# A minibinder against Mesoplasma florum YbeY

A phenylalanine on a β-strand marks this site on the endoribonuclease YbeY from Mesoplasma florum. Around it lie aromatic and aliphatic side chains, interspersed with acidic ones. The binder is an 82-residue miniprotein. All structures and binding outcomes here are computed predictions, and none comes from an assay.

Target sequence: MISIDFINETDLKVKEWEDLAKQIINSGFKYLKLKNKINLSITFLDSEPAQKINQEYRNHSYIPDVTSFPIEMSPQEIKALGYQEIGDIFICIEEAERKSIKYDHSLKEEMGFLFTHGFLHLMGYDHETNEKDEEEMFFIQDEILKINKINYTIKFTEEDYKEIEEKDE

Starting binder: MSSGESRWVIVIAPINRDGEPRVEVLLYYVPPDEDVDAKVEEFRREDPSAIVIPLENVPPIVPMNLADRLWARLEEILAAEQ

Backbone model:
Amino acid sequence: MISIDFINETDLKVKEWEDLAKQIINSGFKYLKLKNKINLSITFLDSEPAQKINQEYRNHSYIPDVTSFPIEMSPQEIKALGYQEIGDIFICIEEAERKSIKYDHSLKEEMGFLFTHGFLHLMGYDHETNEKDEEEMFFIQDEILKINKINYTIKFTEEDYKEIEEKDE
Amino acid sequence: MSSGESRWVIVIAPINRDGEPRVEVLLYYVPPDEDVDAKVEEFRREDPSAIVIPLENVPPIVPMNLADRLWARLEEILAAEQ
């Protein structure tokens, strides 16, 4: 069972995105065969607040479309609480729209990708450490998107990731 | 598993008020001059039944949202136990 706390810090209507997030994350929960009930939050931000979080907590200057902050809980803590808090996802819809145009996707396809990507990060998957972890995460991501009938082709280049990593330093 | 600077500790503690079991959520900001691990150990020592979750290198909205989610969940549980 999944509980998502949605916070809208924008003046945009987000109901469509809340419904999509519930659909995708429920599919991810089933795909990963998770045993614990999970809770998370999703916050929609404008570009300036999203960039500020990225600057202060990720040491990046670009506007992120998604940023996640996982929470780690011990098995004993999860048992005592009765569910697992997995963390927070921050989404910038404005930047997602810019990327949808750049990569020739609908906004729904881009948002679907971001919800899947953010969820997998909260679950401890990573694409920035090595190729094996990257391949695993992208495979699972693609499978979840297919279940939800979202046609998404990852169109970033290795060059884009290298630029992001260099700015991290 | 904590690898960065932590400034926050969430404490979820059972209490007993007038014979009625209840749960409280405390959101503690850890000042720069305090040691987070020491504070976590202090909270756990004071109440071994408490759930103590440190949050490291996160914006303040993260622990604030977590506290709100925990409180909302407790309200749901209490309402179902009528």
């Amino acid at each position: 069972m999944i509980s998502i706390d949605f916070i809208n810090e924008t003046d945009l209507k987000v109901k469509e995105w809340e419904d999509l997030a519930k659909q995708i994350i429920n599919s991810g929960f089933k795909y990963l065969k998770l045993k614990n009930k999970i809770n998370l939050s999703i916050t929609f931000l404008d570009s300036e607040p999203a960039q500020k979080i990225n600057q202060e907590y990720r040491n990046h200057s670009y506007i992120p479309d998604v940023t996640s902050f996982p929470i780690e809980m011990s098995p004993q803590e999860i048992k005592a609480l009765g569910y697992q808090e997995i963390g927070d996802i921050f989404i910038c819809i404005e930047e997602a729209e810019r990327k949808s145009i750049k990569y020739d996707h609908s906004l729904k396809e881009e948002m679907g990708f971001l919800f899947t990507h953010g969820f997998l990060h909260l679950m401890g998957y990573d694409h920035e450490t090595n190729e094996k972890d990257e391949e695993e995460m992208f495979f699972i991501q693609d499978e979840i998107l297919k279940i939800n009938k979202i046609n998404y082709t990852i169109k970033f280049t290795e060059e884009d990731y290298k630029e992001i990593e260099e700015k991290d330093e | 598993m904590s690898s960065g600077e932590s400034r926050w500790v969430i404490v979820i503690a059972p209490i007993n008020r007038d014979g009625e079991p209840r749960v409280e959520v405390l959101l503690y900001y850890v000042p720069p001059d305090e040691d987070v691990d020491a504070k976590v150990e202090e909270f756990r020592r004071e109440d071994p039944s408490a759930i103590v979750i440190p949050l490291e290198n996160v914006p303040p909205i993260v622990p604030m949202n977590l506290a709100d989610r925990l409180w909302a969940r407790l309200e749901e549980i209490l309402a179902a136990e009528q």

At the start, the binder's third strand lies against target Ile71, Met73, Glu77, Ala80 and Leu81. The following loop and second helix cover target Phe69 and its neighbours, while binder arginines pair with target Glu77, Glu85 and Asp88. Every mutation is made in the binder, and each variant is compared with the reference, the best design so far.

## 1. Arg73→Tyr

Arg73, in the binder's second helix, packs against target Tyr83 and sits near the like charge of target Lys37. Predicted binding by the Arg73→Tyr variant trails far behind that of the reference. No reliable pose emerges. Removing the repulsion is evidently not enough, perhaps because a rigid ring cannot follow the path of a flexible arginine.

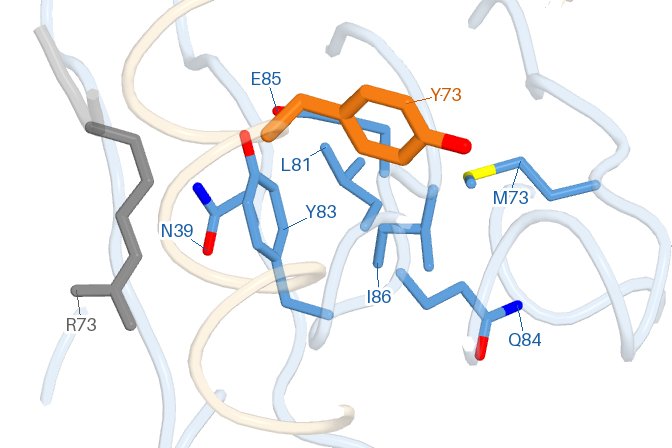
Arg73→Tyr overlaid on the earlier pose near target Leu81, Tyr83 and Glu85, with the old side chain gray, the new one orange and target residues blue. Dashes in these pictures mark polar contacts in a single prediction; some don't hold up in repeat predictions, and the text doesn't count them.

## 2. Pro31→Glu and Glu42→Gln

Binder Pro31 lies in a loop and Glu42 in the first helix, neither in steady contact with the target. The predicted verdict on the pair is beneficial, and this variant becomes the reference. The new side chains also stay clear of the target, so contacts do not explain the gain, and neither mutation can be credited alone.

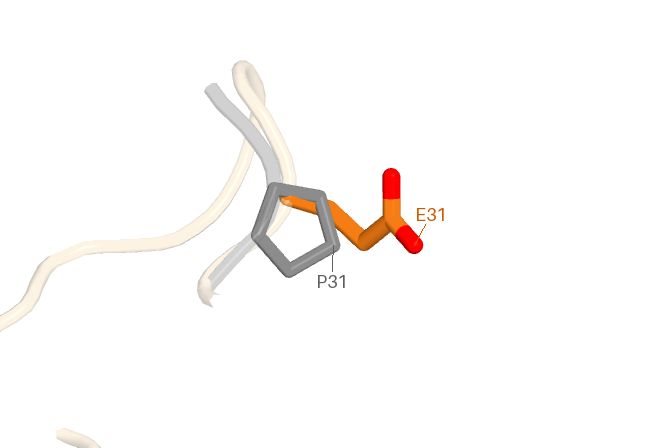
Pro31→Glu, with no target residue close enough to draw.

## 3. Val58→Trp

Val58, in the loop before the binder's second helix, rests on target Phe69. Introducing Val58→Trp sharply decreases predicted affinity. The model cannot place the variant with confidence, suggesting that the space beside Phe69 suits a small branched side chain but cannot hold an indole.

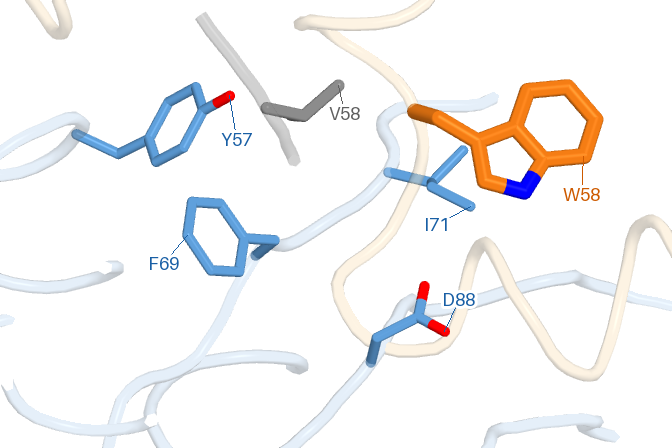
Val58→Trp overlaid on the earlier pose, with target Tyr57, Phe69, Ile71 and Asp88.

## 4. Pro59→Glu and Arg73→Leu

Binder Pro59 nestles among target Ile53, Tyr57 and Phe69, while Arg73 leans on target Tyr83. For predicted binding, Pro59→Glu with Arg73→Leu is strongly detrimental. The complex has no dependable pose. A carboxylate probably suits the nonpolar niche poorly, but losing Arg73 could also account for the result.

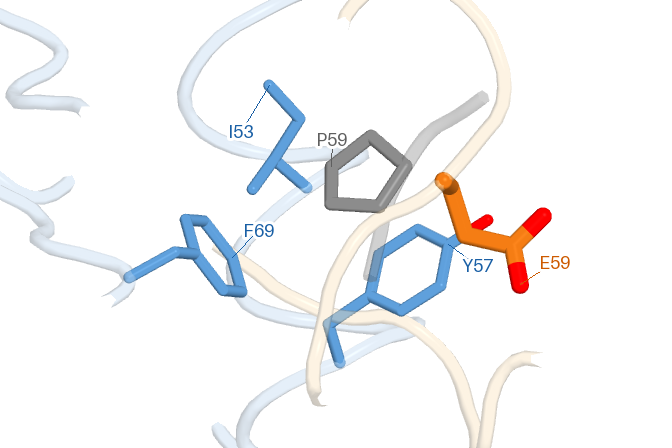
Pro59→Glu overlaid on the earlier pose, with target Ile53, Tyr57 and Phe69.

## 5. Ser3→Ala and Trp71→Arg

Binder Ser3 hydrogen-bonds to the backbone of target Glu56 and touches both that residue and Tyr57. Trp71, in the second helix, has no lasting target contact. With Ser3→Ala and Trp71→Arg, the binder is predicted to be on par with the reference, which stays.

Ala3 keeps only the packing against Glu56, Arg71 finds no partner, and binder Pro59 loses touch with target Ile53. The serine's hydrogen bond appears dispensable, as is common near a mobile terminus.

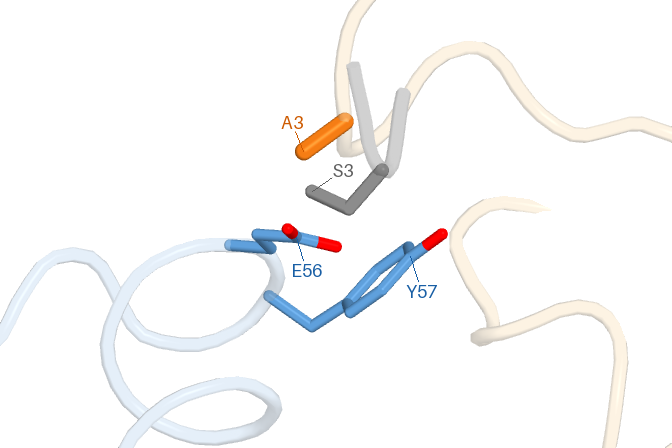
Ser3→Ala beside target Glu56 and Tyr57.

## 6. Asn16→Arg

Asn16 belongs to the binder's first strand and makes no steady target contact. In the model, Asn16→Arg destabilizes the complex. The arginine does not engage the target either, leaving the loss unexplained by contacts.

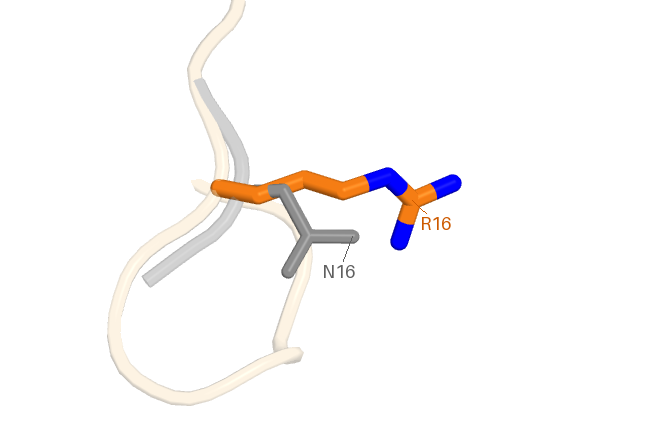
Asn16→Arg, with no target residue within drawing range.

## 7. Val52→Arg and Val62→Lys

Val52, in the binder's third strand, only grazes target Glu77. Val62, in the second helix, packs against target Phe69, Asp88 and Phe90. Predicted binding by the double variant falls far short of the reference, and no credible pose is found. Burying lysine's charge between aromatic rings may cost more than Asp88 can repay, although Val52→Arg may share the blame.

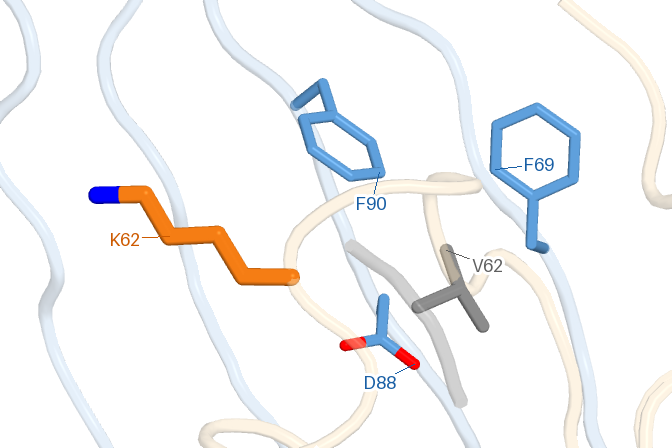
Val62→Lys overlaid on the earlier pose, with target Phe69, Asp88 and Phe90.

## 8. Pro14→Arg

Pro14 sits in the binder's first strand, without steady target contact. The computed verdict on Pro14→Arg is strongly beneficial, and the variant becomes the reference.

Arg14 itself has no target partner, but the interface adjusts. Binder Val52 gains a backbone hydrogen bond to target Glu77, and binder Ile53 and Arg69 gain packing against target Ile71 and Glu85, respectively. Binder Ile51, Val62 and Arg69 give up their respective contacts with target Ala80, Phe69 and Asp5. Proline lacks the amide hydrogen used in strand pairing, so replacing it may regularize the sheet and seat the third strand better.

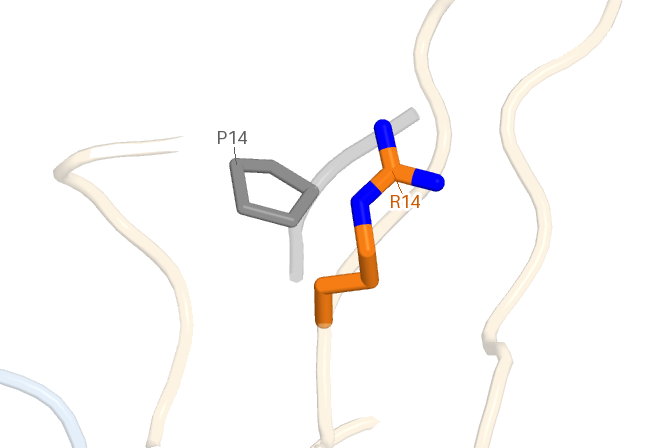
Pro14→Arg with the old binder overlaid on the new pose and no target residue near enough to draw.

## 9. Val40→Ala

Val40, in the binder's first helix, does not steadily touch the target. Introducing Val40→Ala lowers predicted affinity. Alanine makes no target contact either, so the cause may be looser packing within the binder.

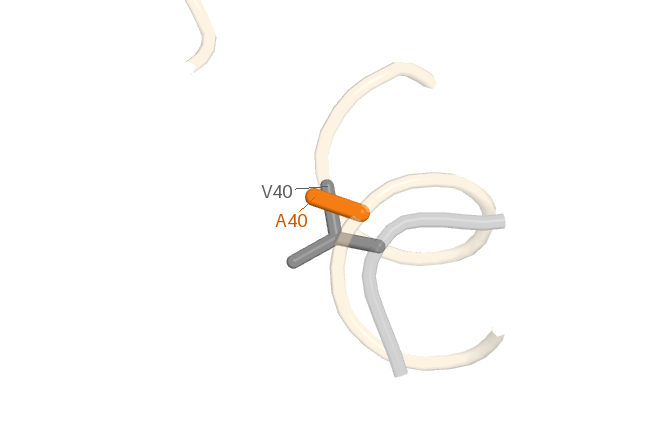
Val40→Ala, with no target residue close enough to show.

## 10. Ile12→Asn and Val40→Ala

Like Val40, Ile12 in the binder's first strand has no stable target contact. For modelled binding, Ile12→Asn with Val40→Ala is severely detrimental. The pose becomes uncertain. Since Val40→Ala alone costs less, the asparagine probably adds damage, perhaps by placing a polar amide where the fold needs hydrocarbon.

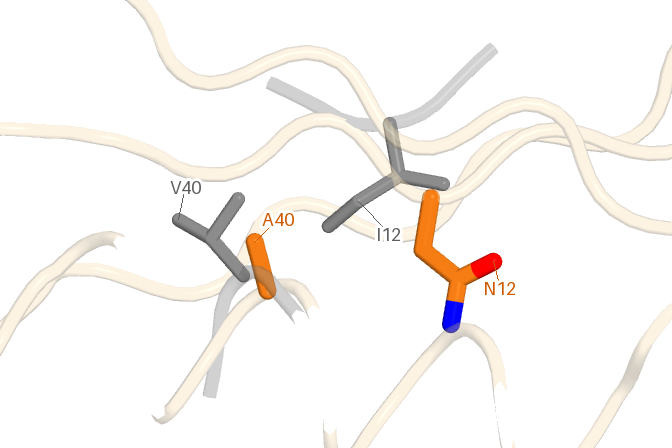
Ile12→Asn and Val40→Ala overlaid on the earlier pose, with no target residue in drawing range.

## 11. Asp68→Arg

Asp68 lies in the binder's second helix but has no regular target partner. With Asp68→Arg, the binder is expected to bind about as well as the reference, which is retained. Arg68 also remains unpaired, and its charge probably matters little for that reason.

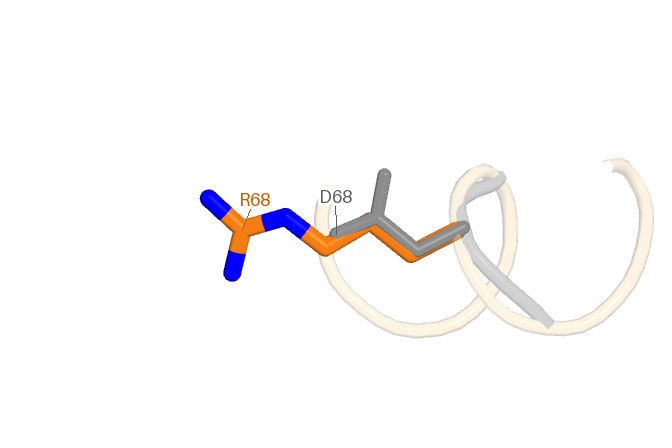
Asp68→Arg, with no target residue near enough to show.

## 12. Leu66→Ile and Arg73→Phe

Leu66, in the binder's second helix, packs against target Ile71 and Glu85. Arg73 now touches target Leu81 and Tyr83 and hydrogen-bonds to the Leu81 backbone. Together, Leu66→Ile and Arg73→Phe greatly destabilize the predicted complex.

Both new side chains keep their packing partners, but phenylalanine cannot donate the hydrogen bond. Binder Asn65 and Arg69 gain hydrogen bonds to target Asp88 and Ser41, respectively, while binder Ile53 leaves target Ile71 and Pro59 leaves target Ile53. The result fits a preference for arginine's reach and polar tip, though β-branched isoleucine may also disturb the helix.

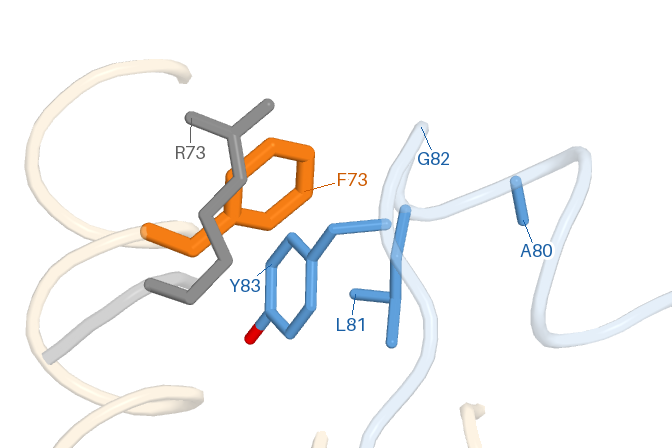
Arg73→Phe beside target Ala80, Leu81, Gly82 and Tyr83.

## 13. Asn16→Arg

Binder Asn16 still lacks a steady target contact in the reference, which now carries Arg14. Predicted binding by the Asn16→Arg variant lags far behind. The pose shifts, although Arg16 gains no target partner. The mutation is thus unfavorable in both backgrounds, possibly through an effect on the binder's own shape.

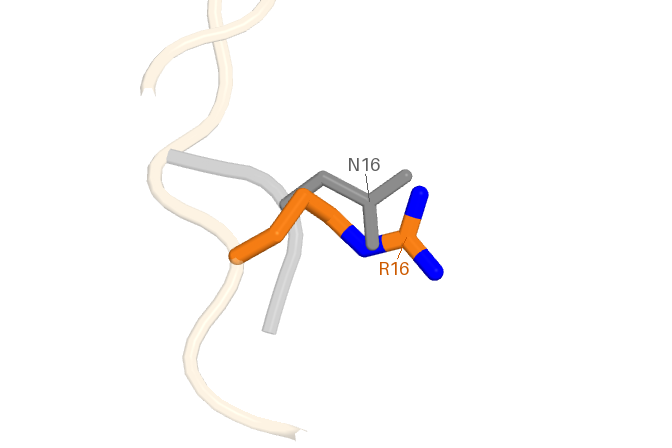
Asn16→Arg with the old binder overlaid on the new pose and no target residue close enough to draw.

## 14. Pro59→Gln and Arg69→Lys

Binder Pro59 contacts target Ile53, Tyr57 and Phe69, and Arg69, in the second helix, packs against and forms a salt bridge with target Glu85. The predicted verdict on Pro59→Gln with Arg69→Lys is strongly detrimental.

Gln59 retains only Ile53. Lys69 loses the packing but bridges to target Asp5 and Glu85, and binder Arg7 pairs with target Glu56. The added ion pairs seem a poor exchange for proline's fit against the aromatic rings, though neither mutation is tested alone.

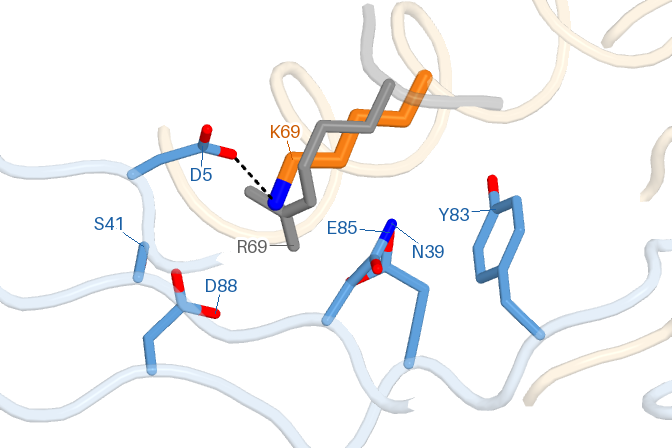
Arg69→Lys among target Asp5, Asn39, Ser41, Glu85 and Asp88.

## 15. Asp33→Gly

Asp33 occupies a binder loop with no consistent target contact. Introducing Asp33→Gly leaves predicted affinity essentially unchanged, and the reference stands. Glycine makes no contact either, and the loop apparently tolerates its flexibility.

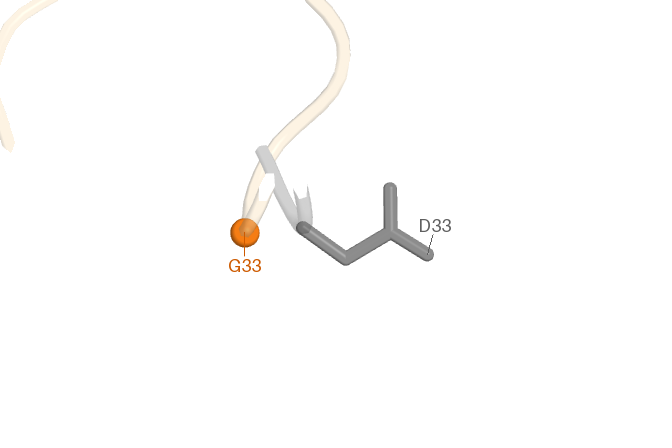
Asp33→Gly with the old binder overlaid on the new pose and no target residue in drawing range.

## 16. Glu20→Ser

Glu20, in another binder loop, also lacks a steady target partner. For predicted binding, Glu20→Ser is neutral, and it is not carried forward. Ser20 stays off the target. Binder Arg69 loses its packing against target Glu85, suggesting that this particular contact contributes little.

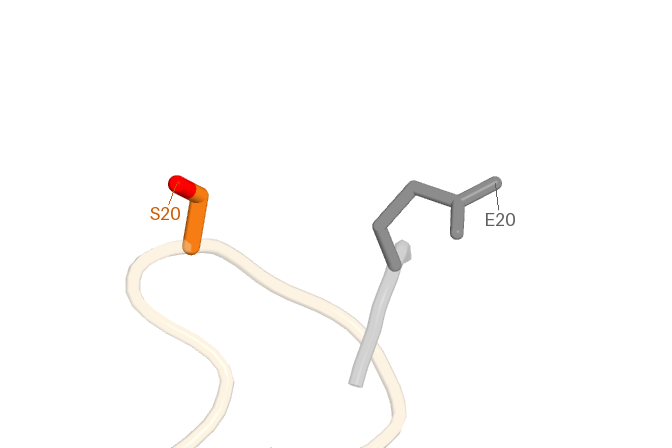
Glu20→Ser with the old binder overlaid on the new pose and no target residue near enough to draw.

## 17. Ile61→Leu and Leu66→Phe

In the binder's second helix, Ile61 rests on target Phe90, and Leu66 on target Ile71 and Glu85. With Ile61→Leu and Leu66→Phe, the design is predicted to be a much poorer binder than the reference.

Leu61 trades Phe90 for target Glu56. Phe66 keeps Ile71, loses Glu85 and gains a backbone hydrogen bond to target Asp88. Binder Val58 leaves target Phe69, while Val62 moves from Asp88 toward target Ile53 and Phe69. The altered shapes seem to displace the helix, suggesting that hydrophobicity alone is insufficient, but their effects cannot be separated.

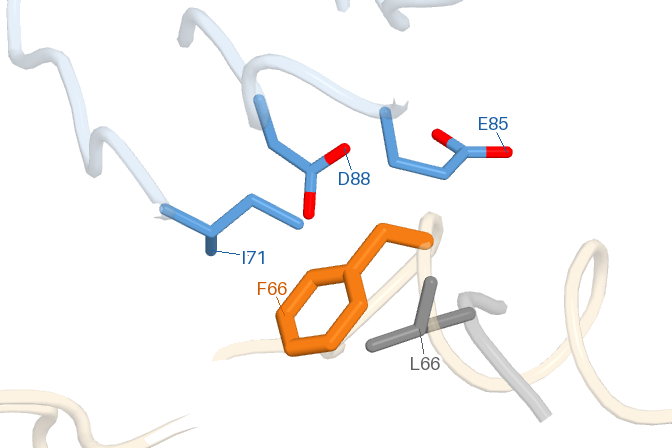
Leu66→Phe beside target Ile71, Glu85 and Asp88.

## 18. Ser3→Ala and Asp68→Arg

In this reference, neither binder Ser3 nor Asp68 holds a steady target contact. Ser3→Ala with Asp68→Arg leaves the computed stability of the complex about the same, and the reference is kept. Neither replacement engages the target, consistent with the earlier tolerance at both positions.

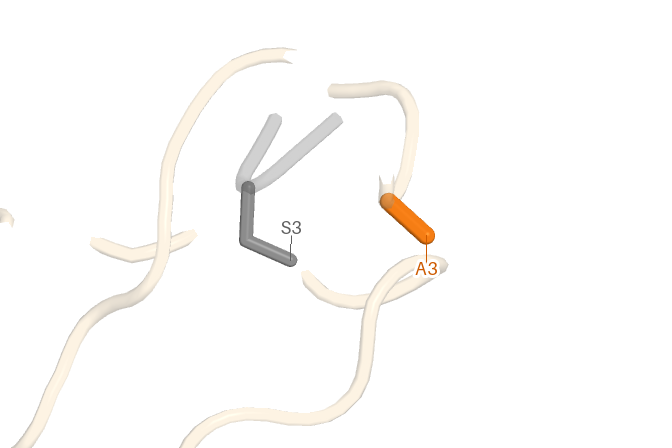
Ser3→Ala with the old binder overlaid on the new pose and no target residue close enough to show.

## What the target wants from a binder

The best design is variant 8, which carries Pro14→Arg, Pro31→Glu and Glu42→Gln. It is predicted to bind far better than the starting design, with a confidently modelled interface.

Final binder: MSSGESRWVIVIARINRDGEPRVEVLLYYVEPDEDVDAKVEQFRREDPSAIVIPLENVPPIVPMNLADRLWARLEEILAAEQ

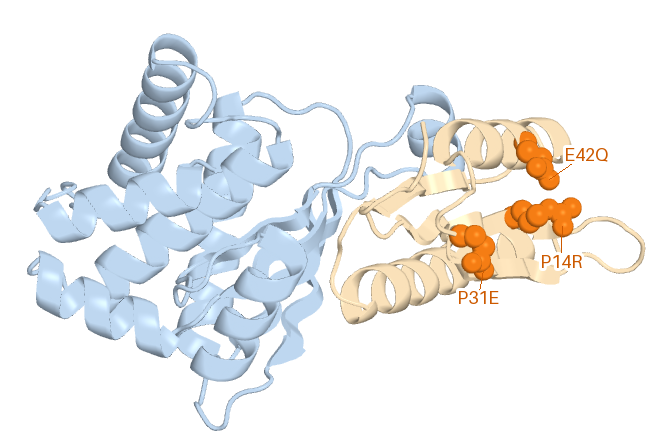
The whole final complex, with the target pale blue, the binder pale orange and side chains that differ from the start as orange spheres.

The predictions favor compact nonpolar side chains over the target's aromatic patch: binder Val58 on Phe69, Pro59 among Ile53, Tyr57 and Phe69, and Ile61 and Val62 on Phe90. Aliphatic binder residues continue the surface, with Ile53, Leu55 and Leu66 on target Ile71, and Ile51 and Leu70 on target Leu81.

Polar contacts complete the modelled interface. Binder Arg44 and Arg69 pair with target Glu77 and Glu85, respectively, and the Val52 backbone also bonds to Glu77. Binder Arg7 bonds to the backbone of target Glu56, and Arg73 to that of target Leu81 while lying against Tyr83.

The predictions disfavor a bulky ring at binder position 58 and tyrosine in place of Arg73. On the weaker evidence of paired mutations, they also disfavor polar side chains at 59 and 62, reshaping 61 and 66, and nonpolar replacements at 73. Away from the interface, they favor arginine over proline at 14 and keeping Ile12, Asn16 and Val40. Every retained mutation lies outside the contact surface, which suggests that the scaffold's presentation of that surface deserves as much care as the contacts themselves.